# Editing a nanobody against a DUF5615 protein

The target is a DUF5615 domain-containing protein from Bacteroidota.

Target sequence: MRTELLLDANLSWKSTAVLKRYFDDCFHVDCVNSLKVPAKDWEIWEYAKQHNLLMVINDSDFLNLLLIKGFPPKVILLKIGNQSKTTIENLLIKTKTQIEELQIAEEYGILEIIG

Starting nanobody, numbered sequentially rather than by an antibody scheme: EVKLVESGGGLVQPGGSLRLSCAASGRIDSDSTMGWYRQTPGKQRDLVAGILNDGIAVYGDSVKGRFTISRDNTKNTVYLQMNSLKPEDTAVYYCAAQRGGSFREEFFDYWGQGTQVTVSS

Predicted complex (target, then binder):
């Protein structure tokens, strides 16, 4: 199973280059050709679902959509406050095994990282 | 050998809250995973929540937004705060543990005896 991330707009697009070295791929919502900038939440949701991407978010507004619609897409929720680009990258890299399990999990669709 | 002892179950009305505790005795590695599963008669066990030593957590789809898992590493104890309880939450709740960082049920080697939670008016 490929593990490909989609970073929400609140995260640095520059992190995609770093994260591609550790995951099968990594995209950013502002850099994907088929999404407008800014894209609406439901458009990001449908794009991630259609392409089997793991959404990386730090905003509870997307979480409400997940509670209503369920998964897919699978979601990595960063509950870490304001953190540097490098700190966020390191947290995701350190959590690689659990993120890979999230991709294939049948009983849960949200992985919370509490920093 | 690791032993797990659950407590905090009981009878509660719909909309109520309960807090489950699970104390582990014995040696658990720093990368250990602890969690809660639940089972109703005649059904497979379902994941409720899991947590790593460093606070990475997962929640079963039916409990997300209502339950919170937490862990006190100094006491080797995991907690499950259950809010907004529904009759569908009625089950035996099992604490589980493993020495790895996986949330997959098949890797949980240590299981408690279970504590009954009943949600009815």
């Amino acid at each position: 199973m490929r593990t490909e991330l989609l970073l929400d707009a609140n995260l640095s697009w520059k992190s995609t280059a770093v994260l591609k070295r550790y995951f099968d791929d990594c995209f950013h919502v502002d850099c994907v050709n088929s999404l407008k900038v800014p894209a609406k939440d439901w458009e990001i949701w449908e794009y991630a679902k259609q392409h089997n991407l793991l959404m990386v978010i730090n905003d509870s507004d997307f979480l409400n959509l997940l509670l209503i619609k369920g998964f897919p897409p699978k979601v990595i929720l960063l509950k870490i406050g304001n953190q540097s680009k490098t700190t966020i990258e390191n947290l995701l890299i350190k959590t690689k095994t659990q993120i890979e399990e999230l991709q294939i999990a049948e009983e849960y669709g949200i992985l919370e990282i509490i920093g | 050998e690791v032993k797990l002892v659950e407590s905090g179950g009981g009878l509660v009305q719909p909309g109520g809250s309960l807090r489950l505790s699970c104390a582990a005795s014995g040696r658990i590695d720093s990368d250990s995973t602890m969690g809660w599963y639940r089972q109703t008669p005649g059904k497979q066990r379902d994941l409720v929540a899991g947590i790593l030593n460093d606070g990475i957590a997962v929640y079963g789809d039916s409990v997300k937004g209502r339950f919170t898992i937490s862990r006190d590493n100094t006491k080797n104890t995991v907690y499950l705060q259950m809010n907004s309880l529904k009759p569908e939450d009625t089950a035996v709740y099992y604490c589980a543990a493993q020495r790895g960082g996986s949330f997959r049920e098949e890797f949980f080697d240590y299981w408690g005896q279970g504590t009954q939670v009943t949600v009815s008016s």

All structures and binding effects described here are computed estimates, and confirming them would take experiments.

## 1. Ile56Lys

The first edit puts lysine in place of the nanobody's CDR2 residue Ile56, which rests against the target's Thr95 and Leu111. The Ile56Lys variant is predicted to bind far worse than the starting design, which serves as the baseline. No reliable binding pose emerges, so its contacts are unknown. A likely problem is that a charged amine must give up water to sit against a leucine.

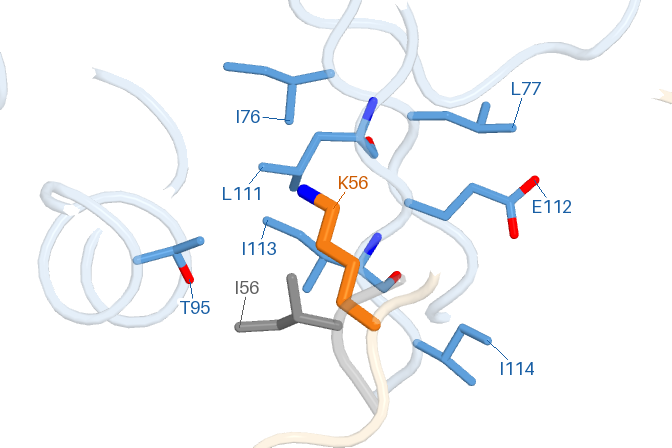
Ile56Lys laid onto the baseline pose, with the old side chain gray, the new one orange and target residues, including Thr95 and Leu111, blue. Dashes in these pictures mark polar contacts in a single prediction; the text follows the consensus of the predictions, so the two can differ.

## 2. Ala57Arg/Phe103Tyr

Ala57 in CDR2 hydrogen bonds to target Glu112, backbone to backbone. Phe103 in CDR3 lies against target Gln98 and Tyr108, while its backbone bonds to target Glu101. The prediction for Ala57Arg/Phe103Tyr: much weaker affinity, with no dependable pose. Arginine may crowd the paired backbones, or tyrosine's hydroxyl may not fit where the ring sits, but the two effects cannot be separated.

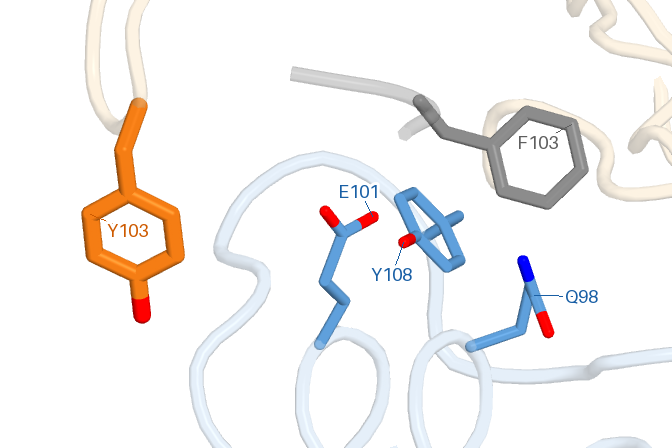
Phe103Tyr laid onto the baseline pose, with target Gln98, Glu101 and Tyr108.

## 3. Ile56Leu

This edit swaps the binder's Ile56 for its isomer, at the spot between Thr95 on a target helix and Leu111 on a target strand. If Ile56Leu were made, binding would be expected to suffer badly. The variant cannot be placed on the target with confidence. Leucine matches isoleucine in size and greasiness but branches one carbon farther out, which suggests that this site is sensitive to shape.

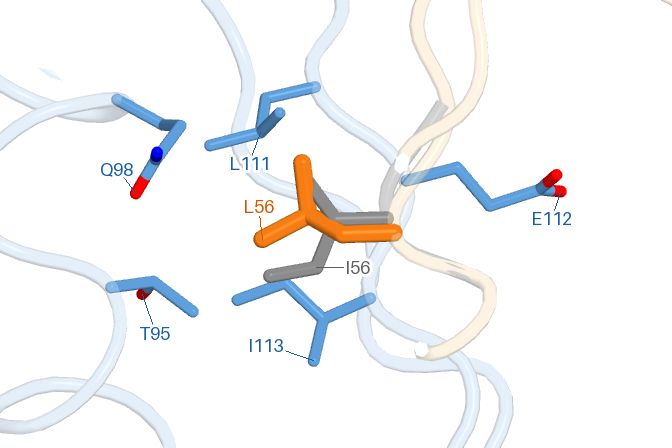
Ile56Leu with target Thr95, Gln98 and Leu111.

## 4. Val58Lys

Val58, further along CDR2, nestles against the target's Tyr108 and Leu111. If Val58Lys is engineered into the nanobody, the target is predicted to find it a far looser partner. There is no trustworthy pose to inspect, but a long, charged side chain is probably a poor substitute for a compact hydrocarbon beside an aromatic ring and a leucine.

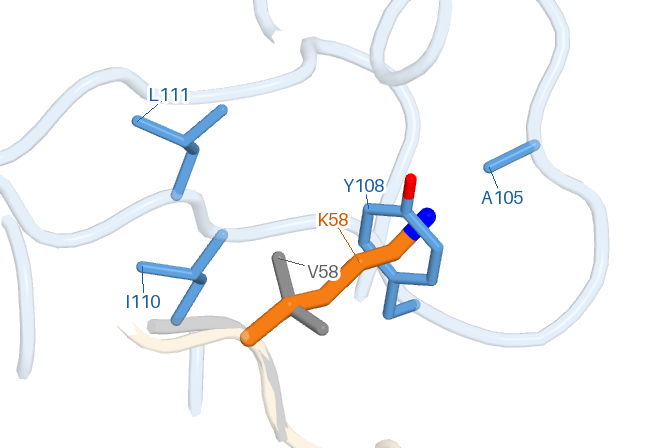
Val58Lys overlaid on the baseline pose, with target Tyr108, Ile110 and Leu111.

## 5. Ser102Asn

Ser102 in CDR3 hydrogen bonds to Glu101 on a target helix, and this edit trades its hydroxyl for an amide. The calculation places Ser102Asn far below the baseline and yields no well-defined complex. Asparagine can also donate a hydrogen bond, but its donor sits farther from the backbone, so it may be unable to meet the glutamate without moving the loop.

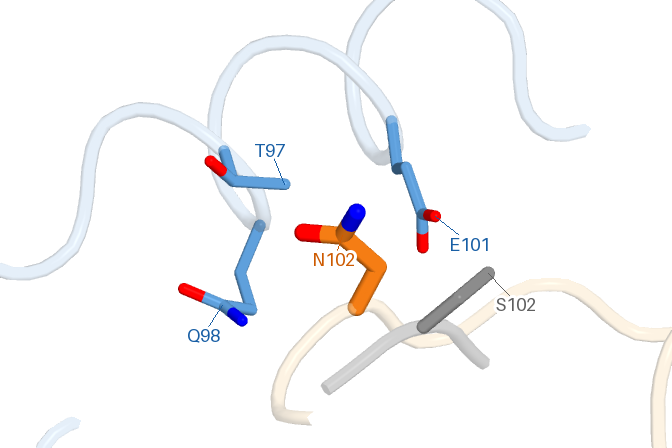
Ser102Asn overlaid on the baseline pose, with target Thr97, Gln98 and Glu101.

## 6. Ser102Asp

Here the same binder serine, the partner of target Glu101, becomes aspartate. The Ser102Asp variant is expected to bind much more weakly, and its position on the target is uncertain. A charged aspartate has no hydrogen to donate and would repel the glutamate. Since neutral asparagine also fares badly, charge is probably only part of the story, and serine's small size may matter too.

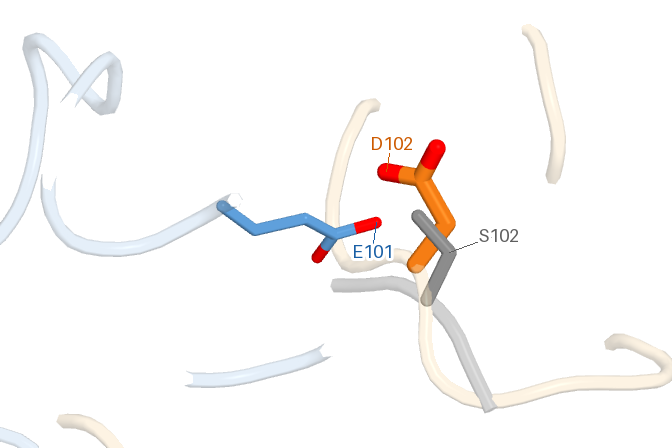
Ser102Asp laid onto the baseline pose, with target Glu101.

## 7. Ala57Thr

The binder's Ala57, whose backbone pairs with that of target Glu112, now becomes threonine. The computed effect of Ala57Thr: a large loss of affinity, with no credible pose. Threonine has the same backbone groups and generally suits strands, so the trouble may be a lack of room for its branched side chain where the chains meet.

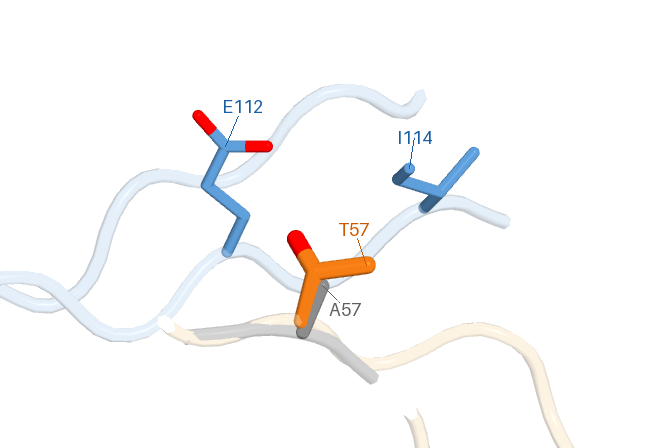
Ala57Thr overlaid on the baseline pose, with target Glu112 and Ile114.

## 8. Tyr59Val/Phe103Ile

Two aromatic binder residues turn aliphatic: Tyr59, which leans on target Glu112, and Phe103, which contacts target Gln98 and Tyr108. If Tyr59Val/Phe103Ile were made, predicted binding would be severely compromised. The modelling settles on no clear arrangement. Smaller, branched side chains may fail to cover the surfaces that the flat rings reach, though either edit could account for the loss.

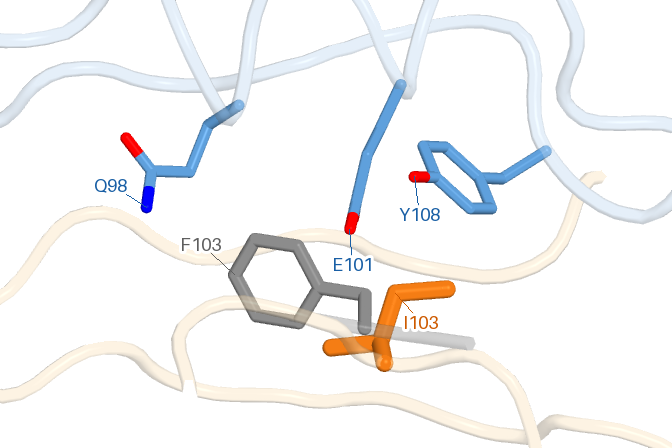
Phe103Ile laid onto the baseline pose, with target Gln98, Glu101 and Tyr108.

## 9. Val58Ala

This edit shortens the binder's Val58, next to target Tyr108 and Leu111, to a methyl group. With Val58Ala built in, the target is expected to find the nanobody a looser partner. The pose is again unreliable, although the drop is smaller than with lysine. Plausibly, alanine gives up nonpolar contact without adding the cost of burying a charge.

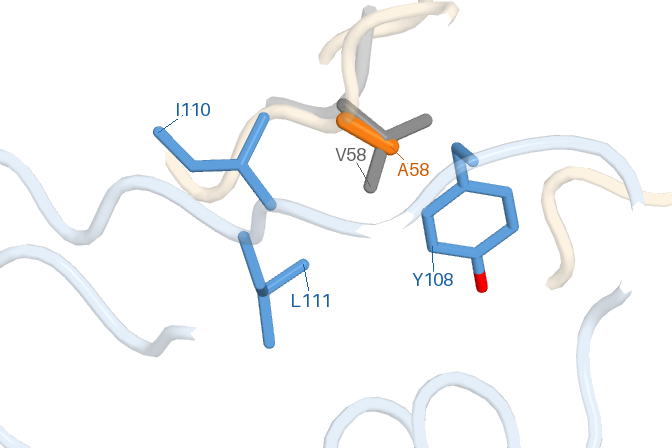
Val58Ala with target Tyr108, Ile110 and Leu111.

## 10. Thr33Val

Thr33 in CDR1 has no consistent contact with the target, and valine replaces its hydroxyl with a methyl. The prediction places Thr33Val above the starting design, so this variant becomes the baseline.

Val33 makes no lasting contact either. Elsewhere, binder Asp46 is no longer close to the like charge of target Glu107, binder Asp54 loses its salt bridge to target Lys94, and binder Asp61 loses its backbone hydrogen bond to target Glu107. These mixed changes do not explain the gain, which might come from an effect on the nanobody's own structure.

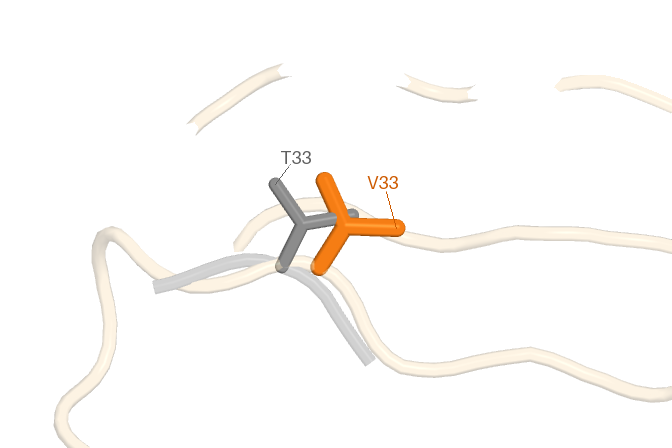
Thr33Val, with no target residue near enough to draw.

## 11. Val58Trp/Arg104Leu

Tryptophan replaces the binder's Val58 beside target Tyr108 and Leu111, while leucine replaces CDR3's Arg104, which lies along target Glu101. The Val58Trp/Arg104Leu variant is modelled as binding far worse than the Thr33Val baseline, and it has no convincing pose. The indole ring may be too bulky, or the loop may miss a positive charge near the glutamate. Neither edit is tested alone.

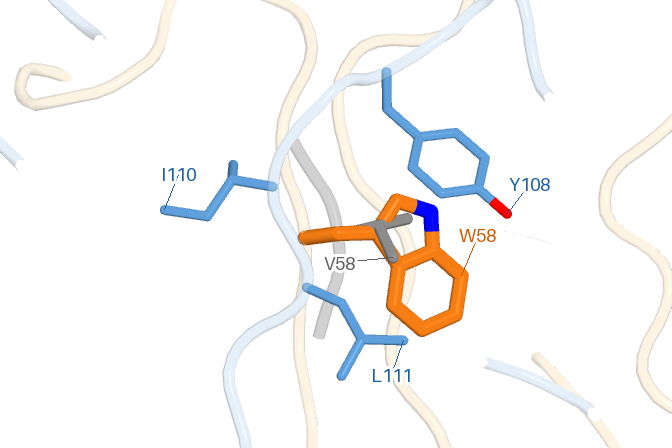
Val58Trp overlaid on the baseline pose, with target Tyr108, Ile110 and Leu111.

## 12. Asp54Pro

In the current baseline, CDR2's Asp54 only grazes target Ile114. The prediction for Asp54Pro: greatly improved affinity. The edit joins Thr33Val in the baseline.

Pro54 has no persistent contact with the target, so contacts alone cannot account for the result. Proline restricts backbone motion, and one possibility is that it holds CDR2 in a shape ready to pair with the target's strand. Removing a negative charge might also help near this acidic surface.

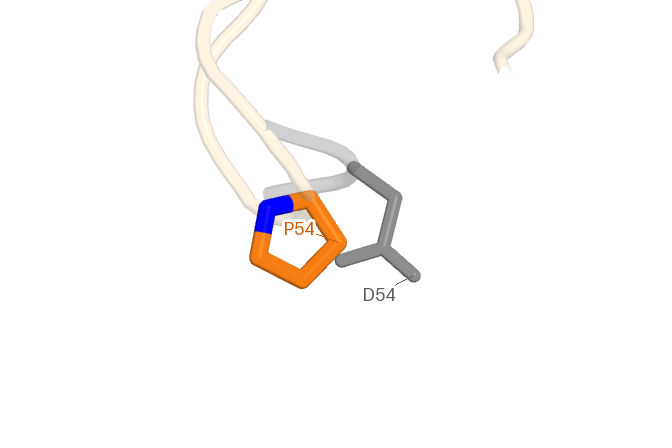
Asp54Pro, with no target residue close enough to show.

## 13. Leu52Tyr/Val58Trp

Both edits bring aromatic rings into CDR2, where Leu52 touches target Gln98 and Val58 touches target Tyr108 and Leu111. If Leu52Tyr/Val58Trp were made, binding would be expected to fall far below the new baseline. No pose can be trusted. Both variants containing Trp58 fare very poorly, which points to crowding there, but each carries another edit that could be responsible.

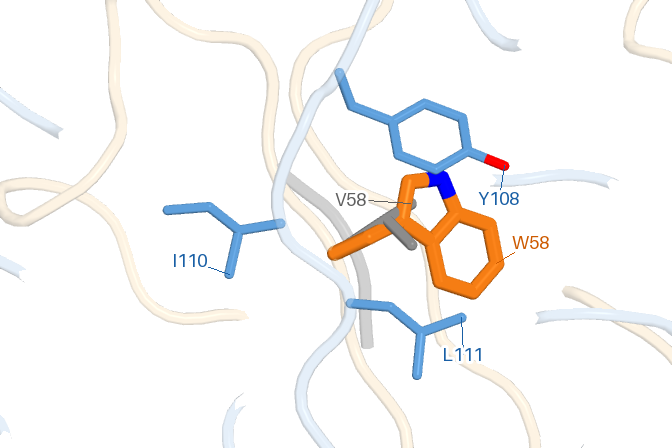
Val58Trp laid onto the baseline pose, alongside target Tyr108, Ile110 and Leu111.

## 14. Ile56Gln

The binder's Ile56, still against target Thr95 and Leu111, becomes a neutral, polar glutamine. If Ile56Gln is engineered in, the target is predicted to find the nanobody a much weaker partner. The binding geometry is unresolved. Taken with lysine and leucine, this result suggests that the site needs isoleucine's particular shape as well as its nonpolar surface.

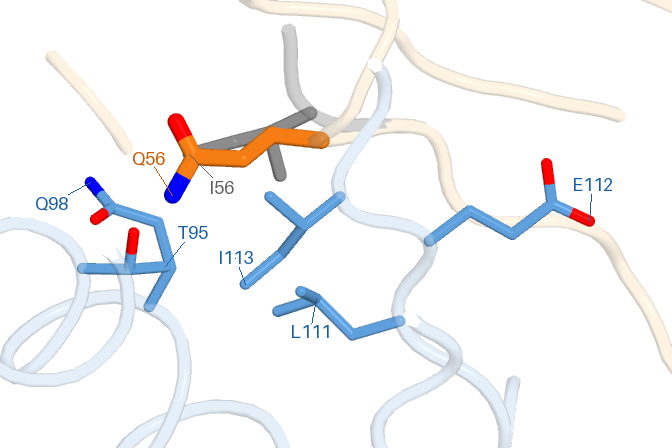
Ile56Gln overlaid on the baseline pose, with target Thr95, Gln98 and Leu111.

## 15. Ser102Asn

Asparagine again replaces the binder serine that bonds to target Glu101, this time alongside Val33 and Pro54. Modelling places Ser102Asn far below the baseline, without a reliable pose. The gains in CDR1 and CDR2 do not appear to relax CDR3's preference for a short hydrogen bond donor here.

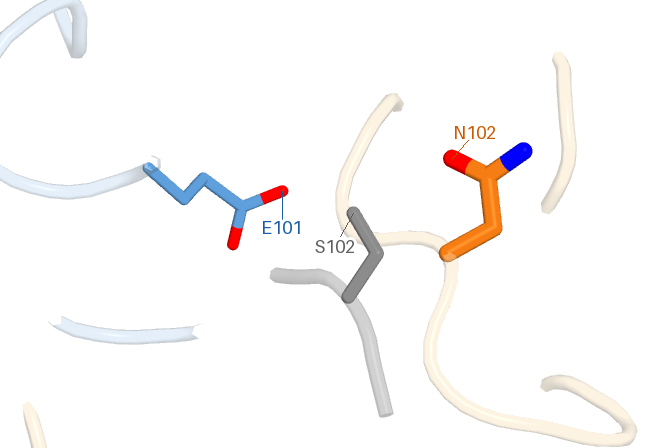
Ser102Asn laid onto the baseline pose, with target Glu101.

## 16. Arg104Lys

This edit exchanges one positive side chain for another where the binder's Arg104 meets target Glu101. The Arg104Lys variant is predicted to bind about as well as the baseline, which keeps its arginine. Lys104 rests against the same glutamate, so a long, positive side chain seems sufficient, with no special need for arginine's guanidinium group.

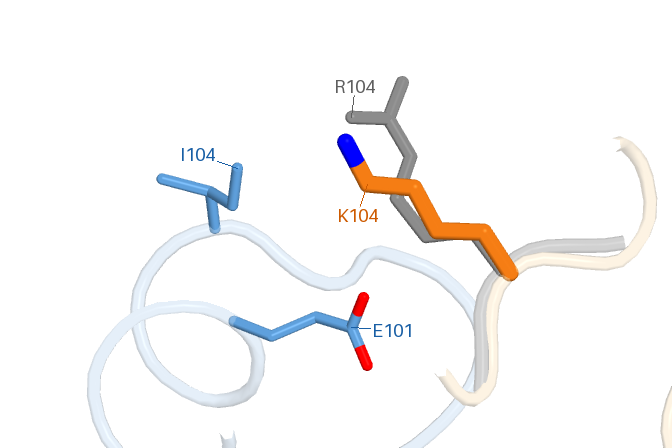
Arg104Lys with target Glu101 and Ile104.

## 17. Gly55His/Val58Ile

In CDR2, Gly55 pairs its backbone with that of target Ile114, and Val58 sits against target Tyr108 and Leu111. The computed effect of Gly55His/Val58Ile: improved affinity. Both edits are carried forward.

His55 keeps the backbone pairing, and its side chain also hydrogen bonds to the backbone of target Ile114. Ile58 stays against target Tyr108 but no longer contacts target Leu111. The histidine may secure the strand pairing while isoleucine preserves valine's branched, nonpolar character, but the gain can only be assigned to the pair.

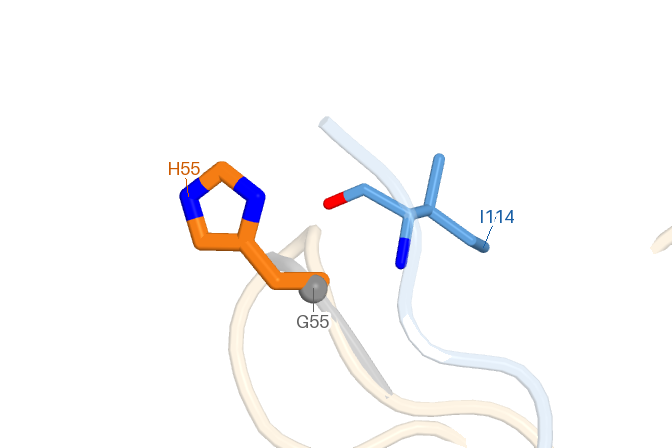
Gly55His with target Ile114.

## What this target wants from a binder

The best design is Thr33Val/Asp54Pro/Gly55His/Val58Ile. It is predicted to bind far better than the start, and its interface is modelled with confidence.

Final sequence: EVKLVESGGGLVQPGGSLRLSCAASGRIDSDSVMGWYRQTPGKQRDLVAGILNPHIAIYGDSVKGRFTISRDNTKNTVYLQMNSLKPEDTAVYYCAAQRGGSFREEFFDYWGQGTQVTVSS

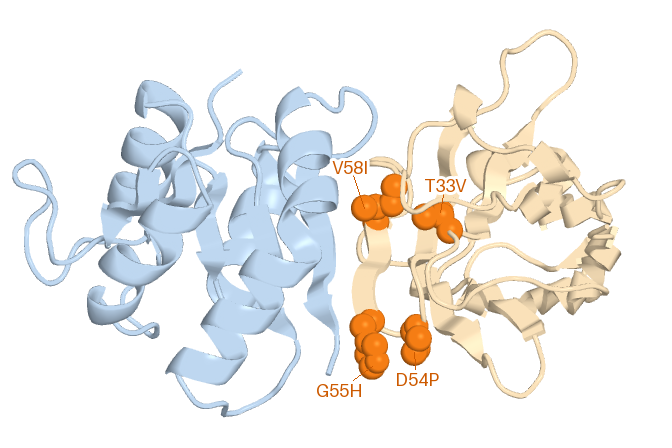
The whole final complex, with the target pale blue, the binder pale orange and the side chains that differ from the start as orange spheres.

The predictions favor a CDR2 that runs along the target's strand, with binder positions 55 and 57 bonding through their backbones to target Ile114 and Glu112. In the binder, they prefer isoleucine at 56, a small alanine at 57, and a branched, nonpolar side chain at 58, either valine or, together with His55, isoleucine. Binder Leu52 and Tyr59 add contact with target Gln98 and Glu112. From the framework, Leu47 meets target Glu107 and Tyr108, while Asp61 and Lys64 reach target Phe71 and Leu67.

In CDR3, the favored arrangement has Gly101's backbone bonding to target Gln98, serine at 102 bonding to target Glu101, and phenylalanine at 103 against target Gln98 and Tyr108. Either arginine or lysine serves at binder position 104. The predictions also reward the binder's Val33 and especially Pro54, so positions without a direct contact deserve attention.

The binder edits they disfavor are lysine, glutamine or even leucine at 56, threonine at 57, lysine or alanine at 58, and asparagine or aspartate at 102. Arg57, Trp58, Leu104 and the replacements tried for Leu52, Tyr59 and Phe103 also warrant caution, though they appear only in paired edits and their individual effects remain unknown.